# Shaping a minibinder against a DUF177 protein

Our target was a DUF177 domain-containing protein from the Terrabacteria group.

Target sequence: MYKNRVMPGSPGLRFNVAQLMKEGTGAVRNYEVEADLAKDFDDEDLEVVASLTGQVRFLRTGPHILATGVLETKIQKNCGRCLTSFTGPVRLELEEEFFPTLDVITGTVITQPPEIEAANLIDEQHMLDLSEVVRQELLVESDELLYCRPDCKGLCPHCGQDLNVGSCNCQDEIVDPRWANLQALRDD

Starting binder sequence: DQRRRERRALREIYRLAQEHGISAKAIRARRERVASMPAEEFLRLFRRAIERGLWTDGSDALDFLPQ

A model of the two together, with the target as the first chain:
């Protein structure tokens, strides 16, 4: 199934870069991106609830392609303090170099050094696939989106009252669950 | 710079986890317990845990992390 968006209305993160690879250093291609990622994540902590949209630019940098761009989406999570479900915006700033595995002119196999990750390889059909880079960036961004708001007051650890919308008469110290786990480690 | 290195380390952590069948959820749970630890240090210890076969699903033990 063709999922690469090269024209309006064709969502995808795969791009045919054969013509760009035939051009010289400094050649550029610009693409609008619209991709549906909902089925790409089975992780319960990362639920993508909007299309991934934005623009990417591919720049020929000698034998390689530098992909830059800004993509945006939204994820749905439970707040780490008040447990309320919320939707948080995610903005991905991409800057990734992609490496060919087949010479577009001669058809000769190009073996890249082993330290070049498979996610950054342009395949033998000259397809550049942003999918794994996007996945990694989304996971990193979701780590930074912990709370529904920066000043979330959370729940009372004694009675469970949502302190953002009310109060309670509890006088016990609030216990941070993360400290309870760390306390066990310190007692070793 | 520092933030760029931190993000690169995080990406490598999630890549390595996927390679070894470890869920992103399991990684987040462990990082939450040591939230002050830089991602670069977590990555270093995570690699060692994988090399030594010390990662276990569902364990609360942090035996690959510093005391």
């Amino acid at each position: 199934m063709y999922k690469n968006r090269v024209m309006p209305g064709s969502p995808g993160l795969r791009f045919n870069v054969a013509q760009l690879m035939k051009e010289g250093t400094g050649a550029v291609r610009n693409y609008e991106v619209e991709a549906d990622l909902a089925k790409d994540f089975d992780d319960e902590d990362l639920e993508v609830v909007a299309s991934l949209t934005g623009q990417v630019r591919f720049l020929r940098t000698g034998p390689h392609i530098l992909a830059t761009g800004v993509l945006e989406t939204k994820i749905q999570k439970n707040c780490g303090r008040c447990l309320t479900s919320f939707t948080g915006p995610v903005r991905l700033e991409l800057e990734e170099e992609f490496f060919p595995t087949l010479d577009v002119i001669t058809g000769t196999v190009i073996t890249q050094p082993p330290e070049i990750e498979a996610a950054n390889l342009i395949d033998e059909q000259h397809m550049l696939d942003l999918s794994e880079v996007v996945r990694q960036e989304l996971l990193v961004e979701s780590d930074e989106l912990l709370y529904c708001r920066p000043d979330c007051k959370g729940l009372c650890p004694h009675c469970g009252q949502d302190l953002n919308v009310g109060s309670c008469n509890c006088q016990d110290e609030i216990v941070d669950p993360r400290w309870a786990n760390l306390q066990a480690l310190r007692d070793d | 710079d520092q933030r760029r290195r931190e993000r690169r380390a995080l990406r490598e952590i999630y890549r390595l986890a996927q390679e070894h069948g470890i869920s992103a959820k399991a990684i987040r749970a462990r990082r939450e317990r040591v939230a002050s630890m830089p991602a670069e240090e977590f990555l270093r210890l995570f690699r060692r845990a994988i090399e030594r076969g010390l990662w276990t699903d569902g364990s609360d033990a942090l035996d690959f992390l510093p005391q």

None of these binders was made or tested, so every structure and every outcome is a prediction.

## Around the binder's first two helices

We began with Arg30Gln, and predicted affinity showed no departure from the incumbent, our best design so far. Position 30 lay in the binder's second helix, where neither arginine nor glutamine kept a steady contact with the target. The starting design stayed.

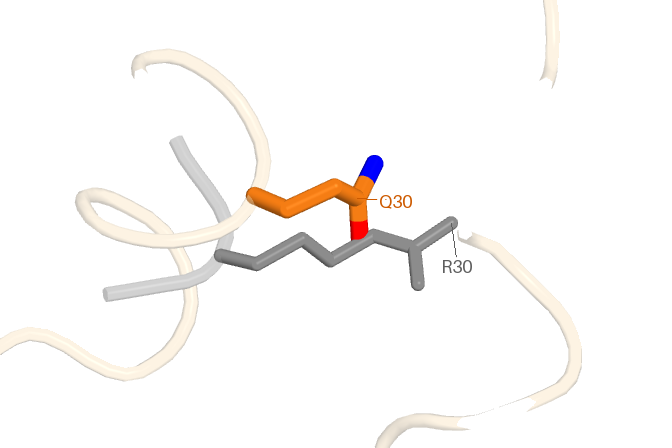
Arg30Gln, with the old side chain gray and the new one orange; target residues, blue in the close-ups, are too distant to appear here. Here and below, any dashes link polar atoms that lie close in one sampled model; some don't hold up in repeat predictions, and the text doesn't count them.

Round two combined Leu10Phe, Gln18Ser and Glu32Phe. Versus the incumbent, this variant was predicted to be the weaker binder. In the binder's first helix, Leu10 had rested against target Val140, and Gln18 had hydrogen-bonded to target Arg135. Glu32, in its second helix, had no regular partner. The variant could not be placed with confidence, so we could not tell which mutation hurt.

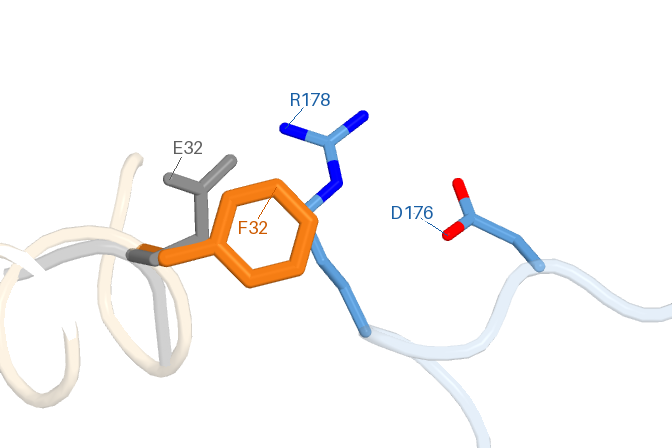
Glu32Phe near target Asp176 and Arg178, with the variant laid onto the earlier design's pose.

Round three put Gln18Arg, Arg28Gln, Ser36Thr and Glu51Ala into the binder, and computed affinity rose. The pose shifted, and the new Arg18 formed a salt bridge with target Glu132 while lying against target Arg135, despite their like charges. In the second helix, binder Gln28 kept the hydrogen bond to target Ser142 but gave up a salt bridge to target Asp143. Binder positions 36, in a loop, and 51, in the third helix, had no lasting contacts. The bridge to Glu132 was a plausible source of the gain, though this round did not isolate it. All four mutations were carried forward.

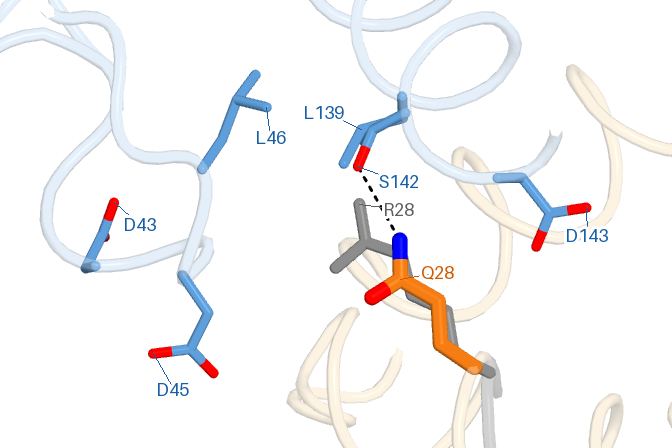
Arg28Gln, with target residues including Asp45, Leu139, Ser142 and Asp143.

Next came Arg18Glu, Ala24Lys and Gln28Ser. Against the target, this variant was predicted to perform far worse than the incumbent. No reliable pose emerged, so we had only the old contacts to reason from. Glutamate at 18 would face the acidic target Glu132, lysine would replace a small second-helix side chain nestled against target Leu139, and serine might fall short of target Ser142. Any of these could have contributed.

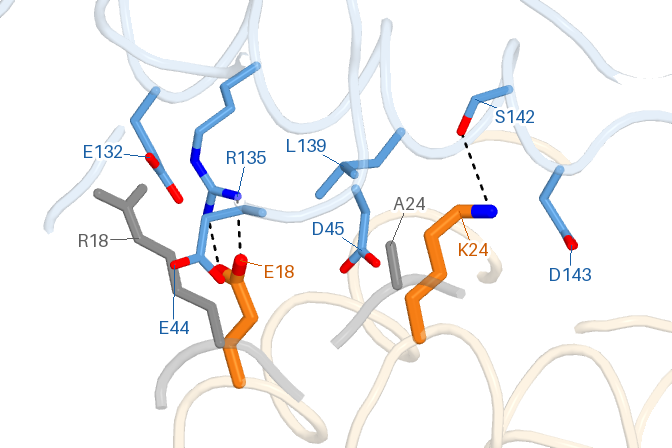
Arg18Glu and Ala24Lys, with target residues including Glu132, Arg135 and Leu139.

## A binder loop and the target's acidic side chains

Round five tried Gly53Ala alone. From what the model said, it likely diminished binding. The glycine sat in a binder loop with no steady hold on the target, and the variant's placement was uncertain, so contacts did not explain the loss. Perhaps the loop needed a backbone shape that glycine adopts more easily.

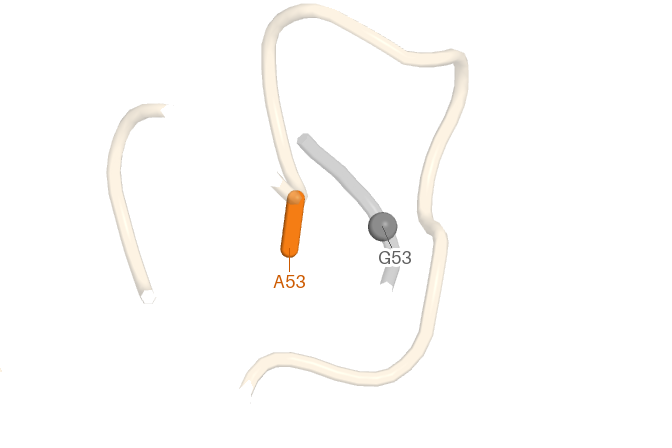
Gly53Ala, with no target residue near enough to draw.

Round six brought Arg7Tyr, Lys25Asn, Gln28His and Arg31Ser. The verdict on predicted affinity was a steep decline from the incumbent. Arg7, in the binder's first helix, had formed salt bridges with target Glu137, Glu141 and Glu144. Along its second helix, Lys25 had touched target Asp45, Gln28 had bonded to target Ser142, and Arg31 had paired with target Asp143. The variant gave no trustworthy pose, but stripping positive charge from opposite such an acidic surface was a likely cause.

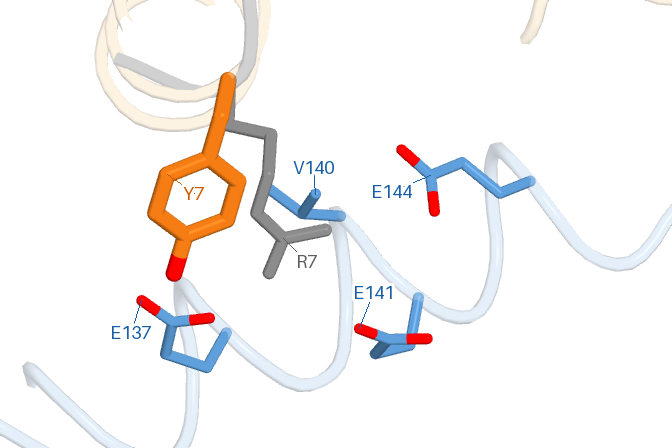
Arg7Tyr beside target Glu137, Val140, Glu141 and Glu144, with the variant laid onto the earlier design's pose.

## Along the binder's first helix

Round seven was Arg18Phe. Versus the incumbent, it was modelled as the weaker binder. The ring lay against target Arg5 and Arg135 but could not replace the salt bridge to target Glu132. The pose shifted, and binder Leu10 picked up a contact with target Asp143. As a lone mutation, it suggested that the charge pair was worth more than the added packing.

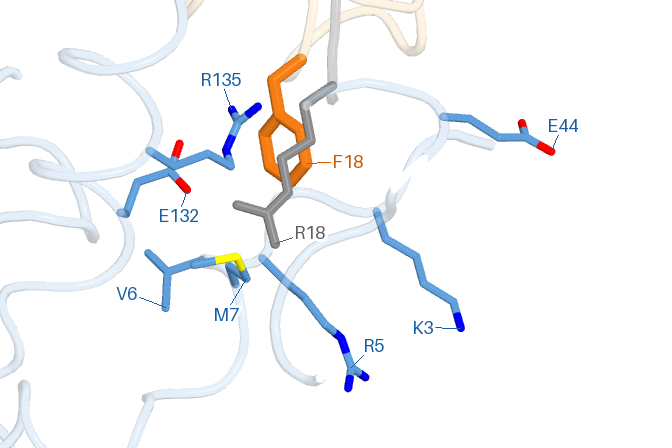
Arg18Phe, with target residues including Arg5, Glu132 and Arg135.

When Ala17Ser went into the binder in round eight, predicted affinity rose. Neither side chain engaged the target steadily. The pose moved, and binder Arg11 lost its contact with target Val140, which hardly explained a gain. Ser17 joined the incumbent.

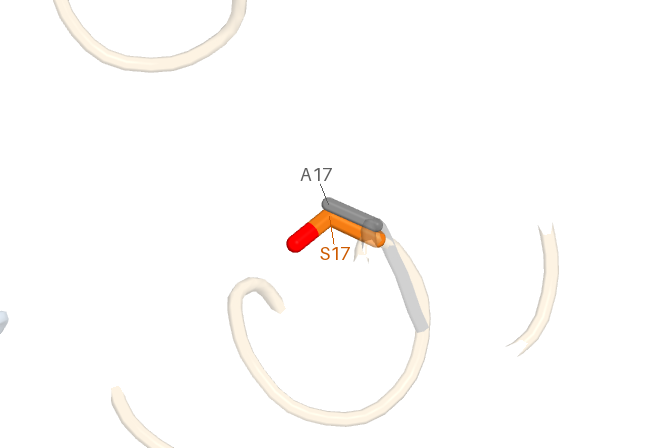
Ala17Ser, with no target residue within drawing distance.

Round nine tried Arg15Gly. Against the target, the variant was computed to perform better than the incumbent. Binder Arg15 had made a salt bridge with Glu117 in a target loop, whereas glycine only grazed target Glu132, Arg135 and Gln136. You might have expected a loss, especially since glycine tends to destabilize helices. The contacts gave no clear answer, though removing a long side chain may have eased the fit against the target's helix. Gly15 was kept.

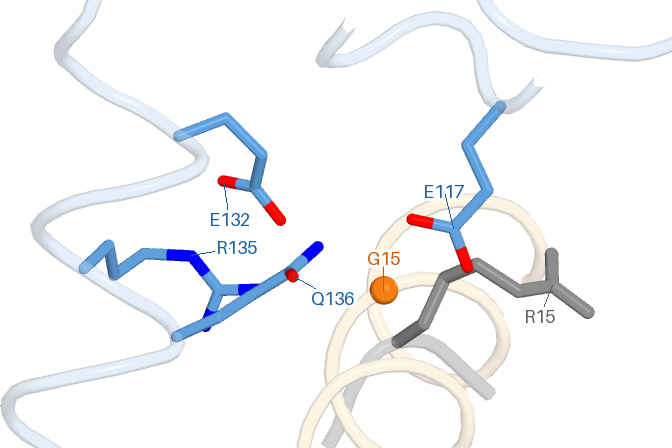
Arg15Gly among target Glu117, Glu132, Arg135 and Gln136.

Round ten combined Leu10Arg, Arg30Gln and Arg48Glu. According to the model, they likely enhanced binding. Binder Arg10 preserved leucine's packing against target Val140, and added a hydrogen bond to that residue's backbone and a salt bridge to target Glu144. Arginine suits such a spot, with a hydrocarbon stem for the valine and a charged tip for the acid. Binder positions 30 and 48, the latter in the third helix, made no steady contacts, and Arg30Gln had been neutral alone. That pointed to Leu10Arg without excluding Arg48Glu. All three went forward.

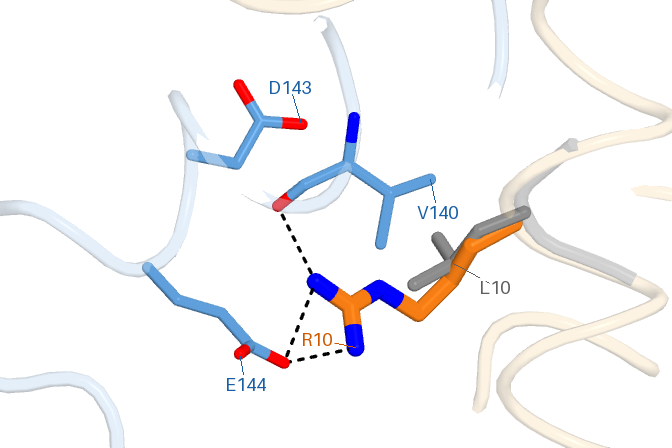
Leu10Arg beside target Val140, Asp143 and Glu144.

Round eleven introduced Arg11Met, Glu12His, Arg18Asn and Glu19Gln. The affinity prediction showed a large decline from the incumbent. In a shifted pose, binder Met11 still lay against target Gln136 and Glu137, but lacked arginine's salt bridges to target Glu96 and Glu137 and its hydrogen bond to Gln136. Binder Asn18 offered target Glu132 a hydrogen bond in place of a salt bridge. Binder His12 replaced a like-charge encounter with target Glu117 with a hydrogen bond, while position 19 stayed unengaged. The lost charge pairs probably outweighed any relief at 12.

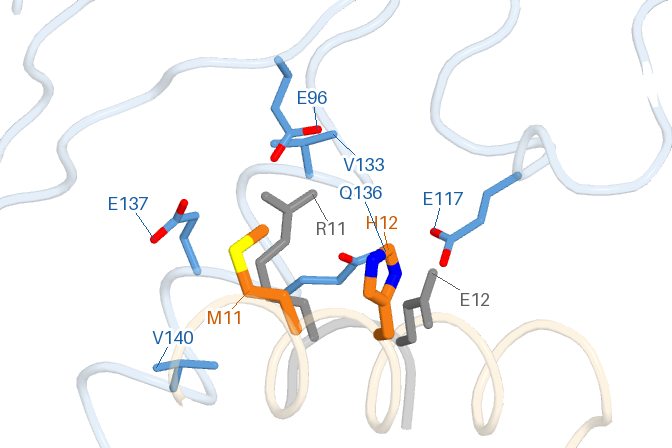
Arg11Met and Glu12His, with target residues including Glu96, Glu117, Gln136 and Glu137.

Then came Gly15Arg, Arg18Phe and Thr36Ser. Versus the incumbent, this was expected to be the weaker binder. Binder Arg15 regained its bridge to target Glu117, while Phe18 lost target Glu132 and settled against target Arg5, Val6, Met7 and Arg135. Binder position 36 still had no partner. As the pose moved, binder Arg8 lost a salt bridge to target Glu96, and binder Arg10 stopped packing against target Glu144. The result agreed with the single mutations at 15 and 18.

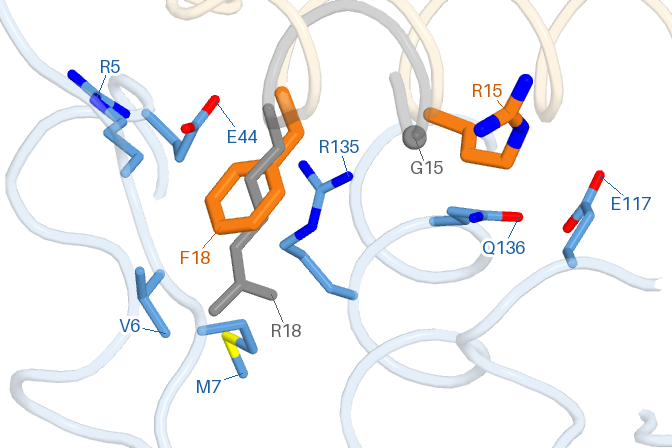
Arg18Phe and Gly15Arg, with target residues including Arg5, Met7, Glu117 and Arg135.

## Around target Gln136, Leu139 and Asp143

Round thirteen put Arg11Lys, Arg18Lys and Ala24Tyr into the binder, and modelled affinity fell sharply. There was no dependable pose to inspect. The lysines kept the charge, but may not have reproduced arginine's reach and hydrogen bonding toward target Glu96, Glu137 and Glu132. Equally, tyrosine may have been too large for the place where binder Ala24 met target Leu139.

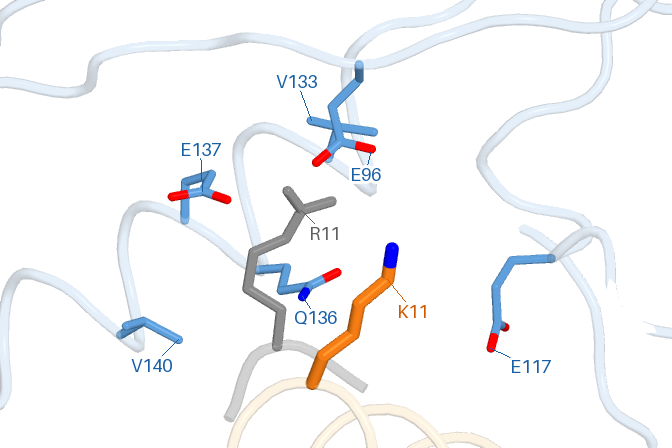
Arg11Lys, with target residues including Glu96, Gln136 and Glu137.

Round fourteen was Gln28Tyr alone. Against the target, it was predicted to perform far worse than the incumbent. By then, binder Gln28 was hydrogen-bonding to target Asp143. Tyrosine found no stable contact, and binder Tyr14 also lost its packing against that aspartate. The bulky ring apparently both removed a polar link and disturbed another contact.

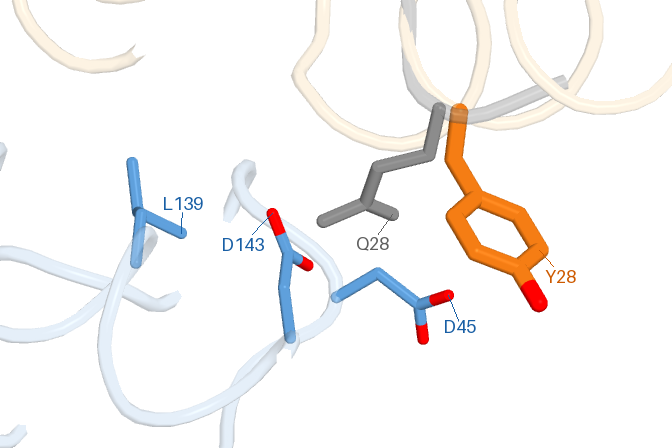
Gln28Tyr near target Asp45, Leu139 and Asp143.

Round fifteen combined Tyr14Phe, His20Arg and Ala35Ser. From what the model said, they likely diminished binding a great deal. Tyr14, in the binder's first helix, had lain across target Leu139, Val140 and Asp143 and hydrogen-bonded to the aspartate. In a shifted pose, phenylalanine lost that bond and the Leu139 contact. Binder positions 20, in the same helix, and 35, in a loop, had no steady contacts before or after. The missing hydroxyl was therefore the leading suspect, though it was never removed on its own.

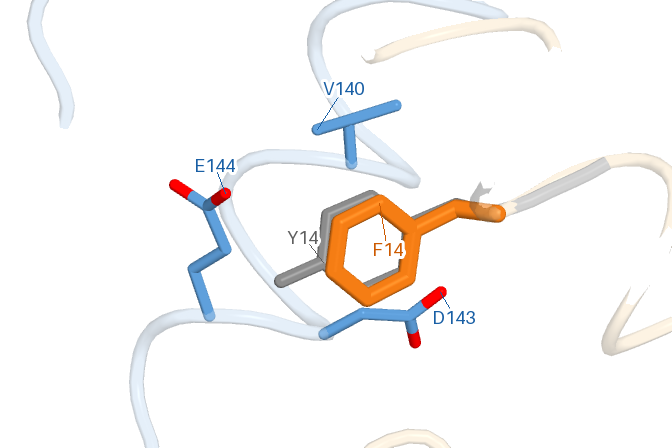
Tyr14Phe beside target Val140, Asp143 and Glu144, with the old binder laid onto the new pose.

## The whole interface

The best design came from round ten, with a confidently modelled interface and far better predicted binding than the start. It carried Leu10Arg, Arg15Gly, Ala17Ser, Gln18Arg, Arg28Gln, Arg30Gln, Ser36Thr, Arg48Glu and Glu51Ala.

Final binder sequence: DQRRRERRARREIYGLSREHGISAKAIQAQRERVATMPAEEFLRLFREAIARGLWTDGSDALDFLPQ

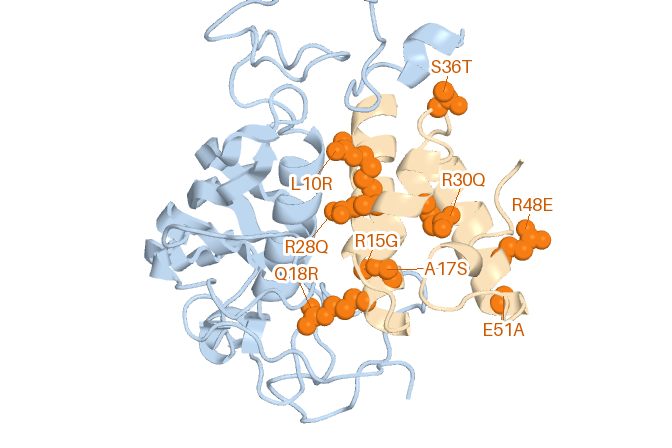
The final complex, with the target pale blue, the binder pale orange and side chains that differ from the start as orange spheres.

So what did this target want? The predictions favored a first helix that presented arginines to the target's acids: binder Arg7 to Glu137 and Glu141, Arg8 to Glu96, Arg10 to Glu144, Arg11 to Glu96 and Glu137, and Arg18 to Glu132. Around target Leu139, Val140 and Asp143, they favored a tyrosine at binder position 14 that could both pack and hydrogen-bond, a small alanine at 24 and a polar glutamine at 28. They also preferred glycine at 15, serine at 17 and glycine at 53, for reasons the contacts left open.

The clearest things to avoid were phenylalanine at 18, tyrosine at 28 and alanine at 53, each predicted to hurt on its own. Combined mutations also cautioned against replacing the interface arginines, even with lysine, enlarging position 24, or removing the hydroxyl at 14.